A tyrosine on a helix of the target, an Rrf2 family transcriptional regulator from an Acidobacteriota bacterium, marks the site that a 67-residue minibinder is modelled to cover. All structures and outcomes here are computed predictions, and none has been tested in the laboratory.

Target sequence: MFSTTSEYALRAIVAVVRANKESGVQARELARETGVPSSYLYKILATLRRSGILSGSRGSHGGYHLGREPHEIPLIDIVSLFEVVRTNKACLLSETQPCDDTNLCSAHQHWEHVQRTYLDFLTTKTIADLASPRSE

Starting binder sequence: PPYDYDAMSPKELEDLIWDAFDNGEELEAFRAIRALKERFGDPEDGPDPPFMDDAELDAFLAEYAAQ

Predicted starting complex, target first:
Amino acid sequence: MFSTTSEYALRAIVAVVRANKESGVQARELARETGVPSSYLYKILATLRRSGILSGSRGSHGGYHLGREPHEIPLIDIVSLFEVVRTNKACLLSETQPCDDTNLCSAHQHWEHVQRTYLDFLTTKTIADLASPRSE
Amino acid sequence: PPYDYDAMSPKELEDLIWDAFDNGEELEAFRAIRALKERFGDPEDGPDPPFMDDAELDAFLAEYAAQ
């Protein structure tokens, strides 16, 4: 599962999309709307702007808007800015060593399925999917 | 930078940080973040560090100052 920082980053981006303001969303408004602590939000905004996910260029009327279309931003592009996303079969009991064929734990197949489902979610869903209501 | 951070309250520094982000003055924002951290410490303790460590701050400051 993704980290607290990644969760907060996704909340911030979705709030920008849902606000749908041409002038952008101010940082203090994002903190208020999302409940993200300021200590996290400072880093998140700086990282997202540097990556091009958010734009808030100098000389604008302030605030943040998306730098790319929401449907073009898979969730893995956000999560990977703040943490390592494992793309291989990693062992639950070791972050650095895979389970090998001679040392598989009894839960290995279910763990592998959980990891695959999580990676599929991150790679197939986009910011547009998160920002969209389930039914309109 | 025109600000005397040592003369500013925590609230004044936080207001400066927010205003700087909103105006695209991120170098000023990170200078104010550094000052807030140095004078008043990290804002919270938690399972993940909620505040930028000194190495991250140095990296941001160096990158923005080179622009």

That tyrosine is the target's Y42, and the binder initially surrounds it with I17, W18 and F21 from helix 1, I33 from helix 2 and F51 from a loop. Acidic binder residues form salt bridges with the target's R28, K43, R49 and R50. Each candidate applies one or more swaps to the best design so far and is compared with it.

What happens when the binder takes N23H in helix 1 and D48N in the loop?

Result: The pair is expected to enhance affinity, and both swaps are carried forward. N23 only grazes the target's R58, whereas H23 hydrogen-bonds to the backbone of target S60 and rests against H61. N48 gives up faint contacts with target T4 and Y40. Elsewhere, binder F21 and D22 gain contacts, while D19 and F60 lose some. The histidine looks the likelier cause, though the swaps are not separated.

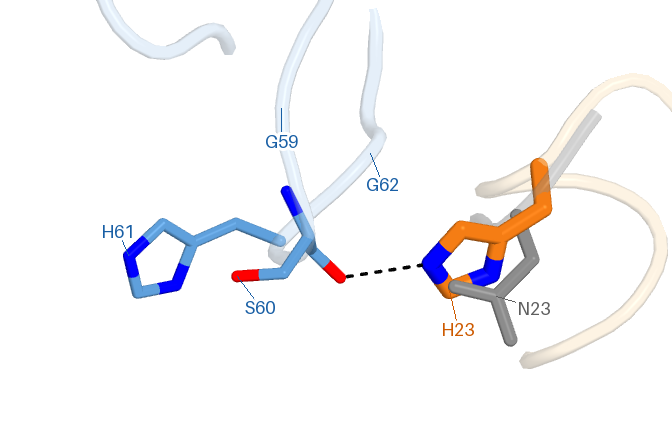
N23H beside target S60 and H61, with the old side chain gray, the new one orange and target residues blue. Here and below, any dashes link polar atoms that lie close in one sampled model; the discussion ignores those that don't recur across predictions.

How does a candidate with W18F in helix 1 and E26P and I33F in helix 2 fare?

Result: These swaps are expected to reduce affinity greatly. The smaller F18 keeps part of the tryptophan's footprint but loses target S38 and L41. P26 gives up the salt bridge to target R49 and may also strain its helix, while F33 still meets target Y42.

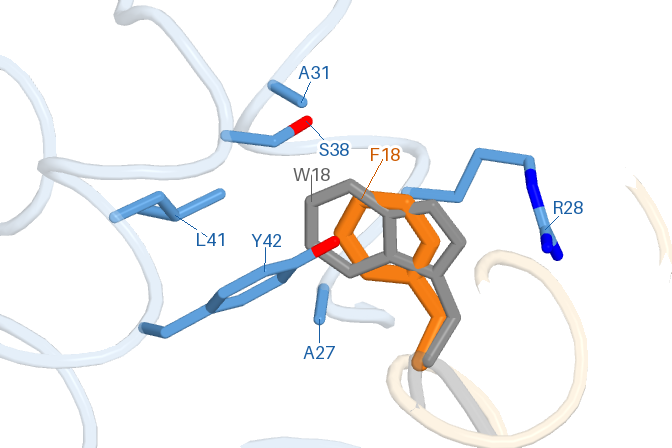
W18F among target A27, R28, A31, S38, L41 and Y42.

What does adding a hydroxyl through F21Y in helix 1 do?

Result: This swap alone is expected to reduce affinity sharply. F21 lies against target Y42, and its backbone hydrogen-bonds to target Y64. With tyrosine, the binder has no reliable modelled placement, so there may be no room or no partner for the hydroxyl.

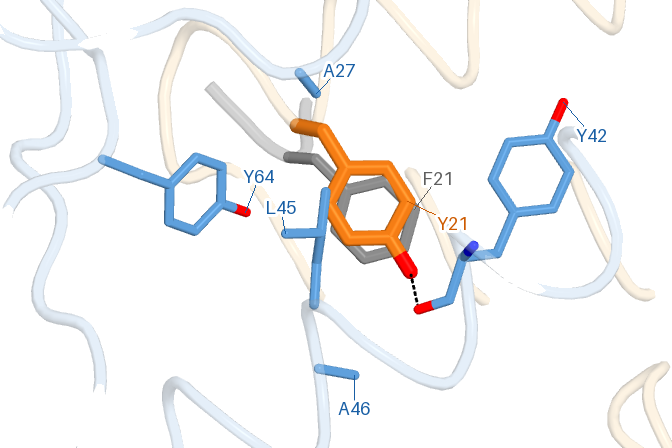
F21Y near target Y42, L45, A46 and Y64.

What follows from combining F21L and D22P in helix 1 with F51T in the loop?

Result: A large reduction in affinity is expected. L21 still reaches target Y42, but T51 keeps only target S39. P22 trades the aspartate's hydrogen bonds with the target backbone at A27 and G63 for contacts with R49, G62 and Y64, and binder H23 loses its bond to target S60. Proline has no backbone NH to donate, which may help explain the rearrangement.

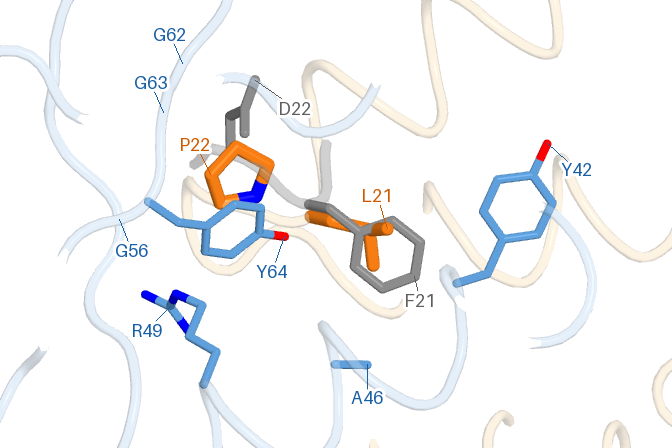
D22P and F21L near target Y42, R49, G63 and Y64, with the old binder overlaid on the new pose.

How does the binder respond to W18D in helix 1 with P47Y in the loop?

Result: Together they are expected to reduce affinity severely. W18 spreads across target A27, R28, A31, S38, L41 and Y42, and P47 sits against target Y40. The candidate cannot be placed with confidence. A small, charged aspartate is probably a poor substitute for a broad ring, although the loop swap may contribute.

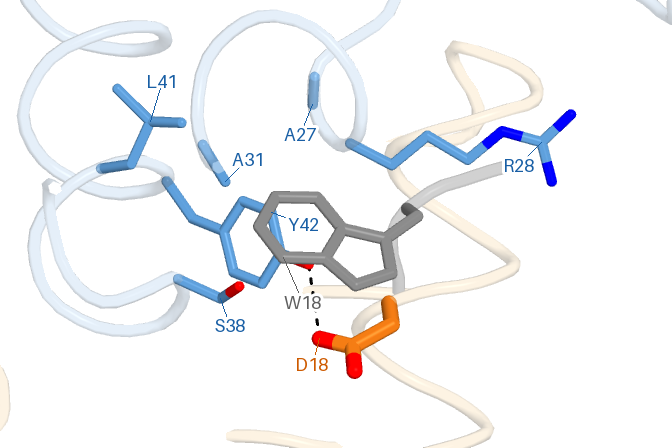
W18D facing target A27, R28, A31, S38, L41 and Y42.

What is the effect of P50H in the loop?

Result: Affinity is expected to stay about the same, and the swap is not kept. In the best design so far, P50 merely brushes target S39, and H50 makes no lasting contact, so this side chain seems to matter little.

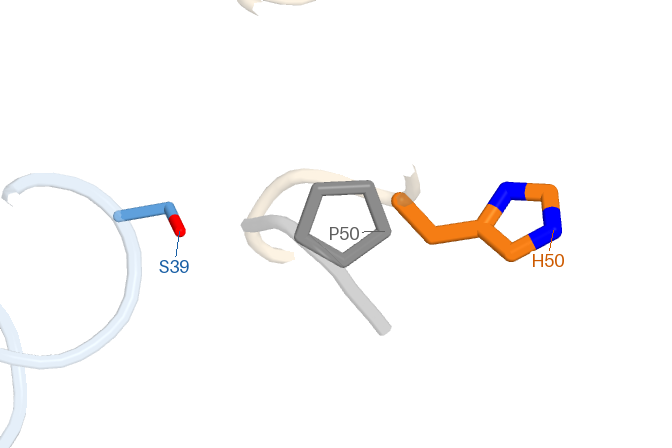
P50H next to target S39.

What comes of F51V in the loop with F60H and E63D in helix 3?

Result: The combination is expected to reduce affinity. V51 loses the phenylalanine's contacts with target S39 and Y42, and H60 leaves target K43 and A46. D63 preserves the salt bridge to target R50, but binder E26 loses its bridge to target R49. Lost packing and lost charge pairing could both play a part.

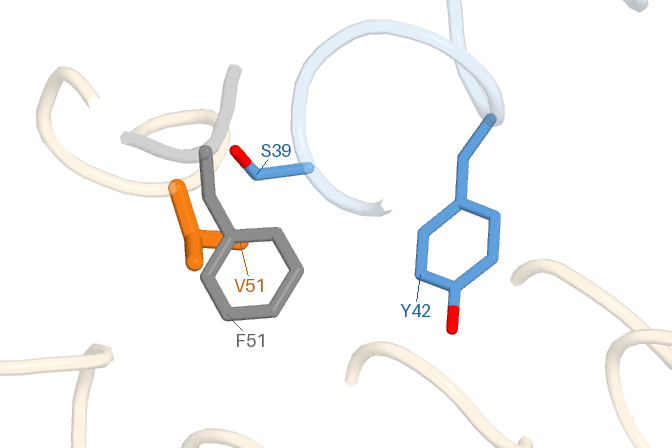
F51V beside target S39 and Y42.

How do P43H in the loop and E56Y in helix 3 change the outlook?

Result: Reduced affinity is expected. H43 drops the proline's contact with target S39, and Y56 touches target K43 without the glutamate's salt bridge. The bridge between binder E26 and target R49 also disappears, suggesting a poorer match to this positively charged surface.

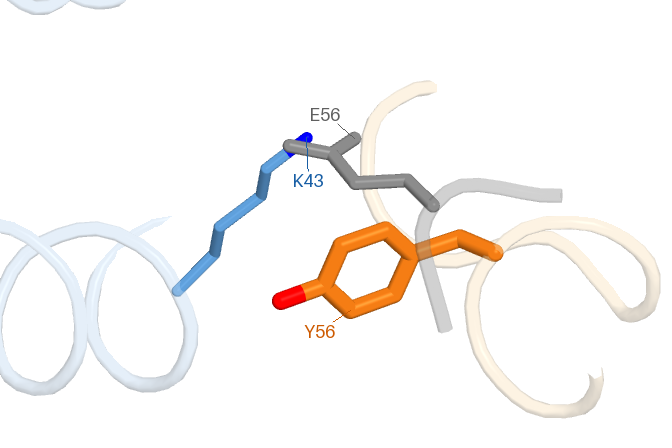
E56Y alongside target K43.

What if helix 1 returns to asparagine through H23N while helix 3 takes F60L?

Result: This pair is expected to reduce affinity. N23 only skims the target's loop, losing the hydrogen bond to S60 and the contact with H61. L60 leaves target K43 and A46 and hardly reaches R50. The outcome fits a useful role for the histidine, without isolating it.

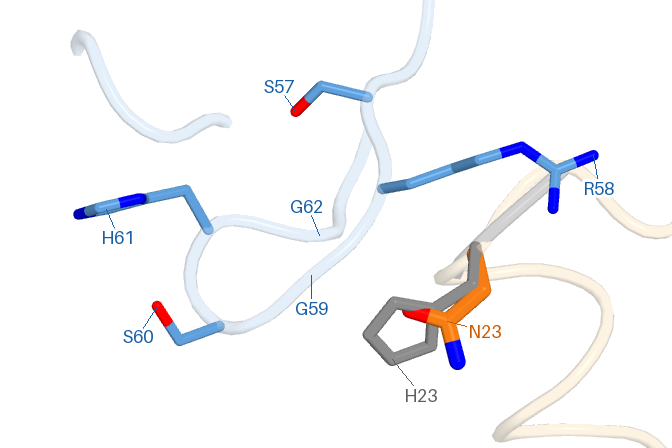
H23N along the target stretch from S57 to G62.

Where do W18E and F21W, both in helix 1, leave the binder?

Result: They are expected to reduce affinity by a wide margin. Both original rings lie against target Y42, and no dependable arrangement emerges for the candidate. Glutamate probably cannot cover the patch under W18, and tryptophan may be too bulky at position 21.

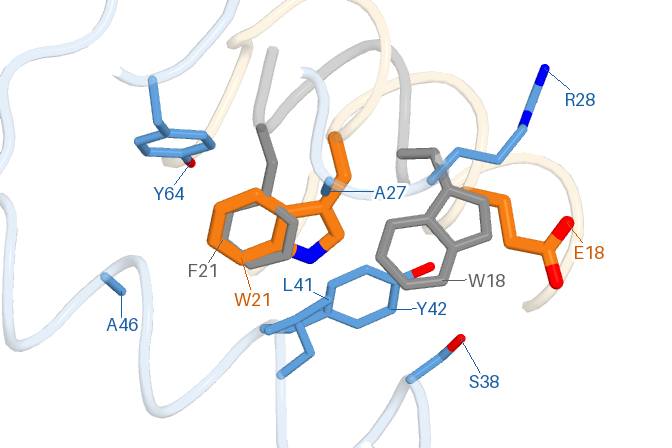
W18E and F21W with target A27, R28, L41, Y42 and Y64.

What does removing a charge through E63L in helix 3 do?

Result: The swap is expected to enhance affinity and is carried forward. L63 stays against target R50 despite losing the salt bridge, and the binder's Y64 gains a hydrogen bond to the backbone of target A46. An arginine also offers a hydrocarbon stem, so packing may serve better here than charge pairing.

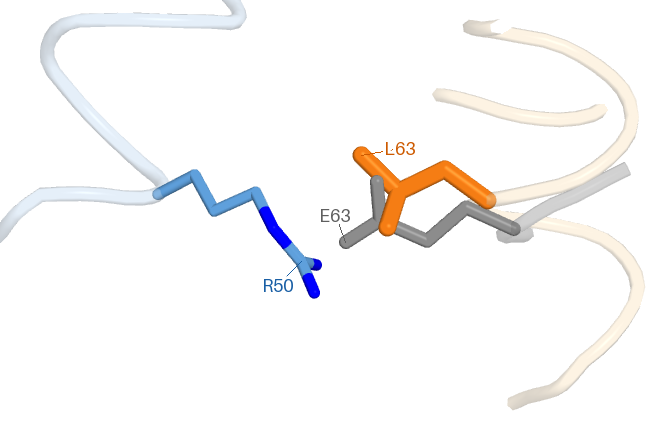
E63L beside target R50.

How does a candidate with G46E, F51W and M52P, all in the loop, compare?

Result: These swaps are expected to reduce affinity. Position 46 has no stable contact before or after, W51 still meets target S39 and Y42, and P52 still meets target K43. Apart from binder Y64 losing its bond to target A46, the contacts offer little explanation.

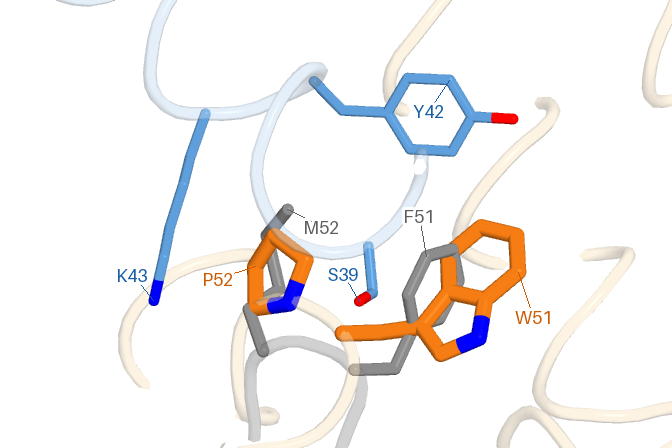
F51W and M52P near target S39, Y42 and K43.

What happens when G46E in the loop comes with F60L and L63Y in helix 3?

Result: Enhanced affinity is expected, and all three swaps are carried forward. E46 now hydrogen-bonds to target S39 and Y63 lies against target R50, while L60 gives up target K43 and A46. Binder H23, F30 and F51 gain contacts with target G62, Y42 and Y40, respectively, though binder Y64 loses its bond to target A46. G46E and F60L each appear in an earlier, less favored candidate, so context may matter and no single swap earns the credit.

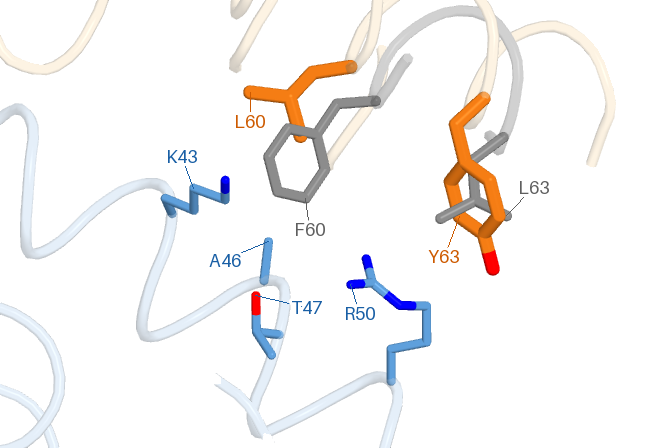
F60L and L63Y with target K43, A46, T47 and R50.

What is the effect of H23R in helix 1?

Result: On its own, this swap is expected to reduce affinity greatly. H23 bonds to the backbone of target S60 and nestles against H61 and G62, while R23 only grazes target R58. The compact ring seems to fit this target loop better than a long, positive side chain.

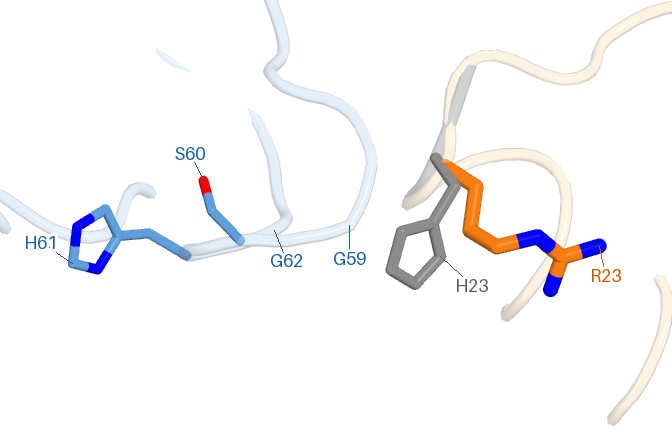
H23R beside target G59, S60, H61 and G62.

How does the binder fare with aspartates from H23D in helix 1 and F51D in the loop?

Result: A steep reduction in affinity is expected. D23 makes only glancing contacts in place of the histidine's hold on the target loop. D51 gains a salt bridge and a backbone hydrogen bond to target K43 but loses S39, and binder D22 and D45 shed contacts too. The new charge pairing apparently cannot cover these losses.

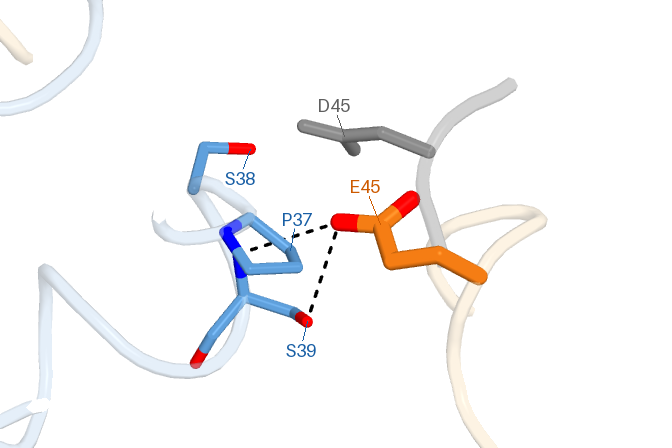
H23D near target S57, G59, S60, H61 and G62.

What follows from E26Q in helix 2 with D45E in the loop?

Result: Although chemically modest, the swaps are expected to reduce affinity sharply. E26 touches target A46 and pairs with R49, while D45 rests on target P37 and hydrogen-bonds to S38. The candidate's placement is uncertain, so the cause could be the lost charge at 26, the added length at 45, or both.

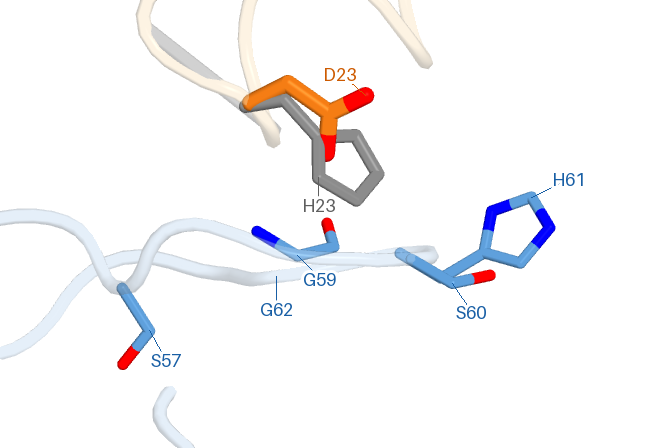
D45E next to target P37, S38 and S39.

What does Y64K in the binder's helix 3 do?

Result: This single swap is expected to reduce affinity severely. The tyrosine hydrogen-bonds to target R50, whereas lysine finds no lasting contact and may be repelled by the arginine. Binder H23, F30 and D45 lose contacts as M52 and L60 gain them, suggesting that the whole binder shifts.

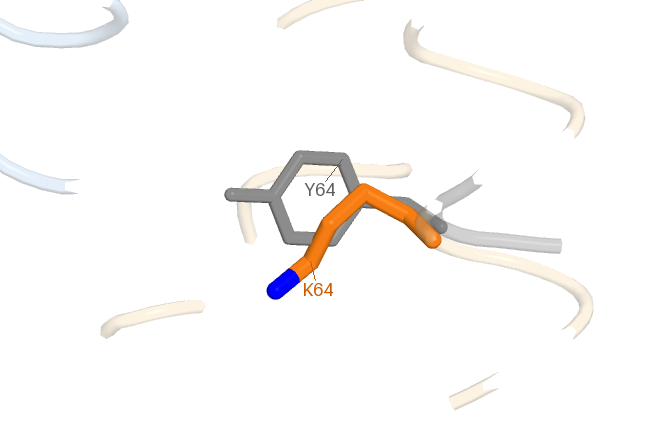
Y64K with the old binder overlaid on the new pose and no target residue near enough to draw.

What comes of shortening side chains through I17V in helix 1 and E26A in helix 2?

Result: The pair is expected to reduce affinity. V17 still touches target Y42, but A26 loses both target A46 and the salt bridge to R49. New contacts from binder D45 and Y63 do not appear to compensate. Position 26 is the likelier cause, though it is not tested alone.

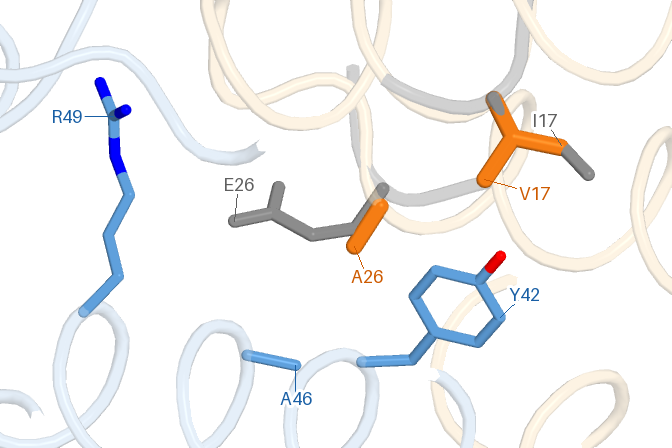
E26A and I17V with target Y42, A46 and R49.

The best design overall carries N23H, G46E, D48N, F60L and E63Y relative to the start. Together these swaps are expected to enhance affinity greatly, and the interface is predicted with confidence.

Final binder sequence: PPYDYDAMSPKELEDLIWDAFDHGEELEAFRAIRALKERFGDPEDEPNPPFMDDAELDALLAYYAAQ

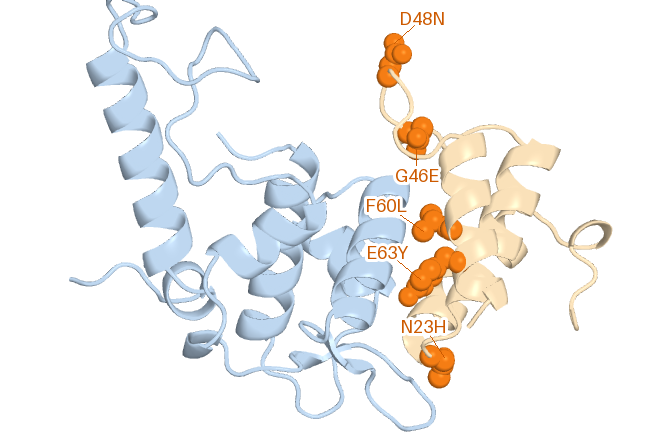
The whole final complex, with the target pale blue, the binder pale orange and side chains that differ from the start as orange spheres.

The predictions favor a binder that surrounds target Y42 with nonpolar side chains: a broad tryptophan at 18 and a phenylalanine at 21, supported by I17, F30 and I33. Along the target loop from S60 to G63, they favor the binder's D22 and H23, which combine close packing with hydrogen bonds to the target backbone.

Around this core, the favored binder keeps acidic residues at 15, 26 and 56 opposite target R28, R49 and K43. Its loop offers D45 and E46 to target S38 and S39, with a phenylalanine at 51. At target R50, the predictions favor leucine or tyrosine packing from binder position 63 and a hydrogen-bonding tyrosine at 64. Binder position 50 appears more tolerant.

The clearest swaps to avoid, each predicted to be costly alone, are F21Y, H23R and Y64K. Evidence from combined swaps also argues against shrinking or charging position 18, placing proline at 22 or 26, removing the charge at 26 or 56, and replacing F51.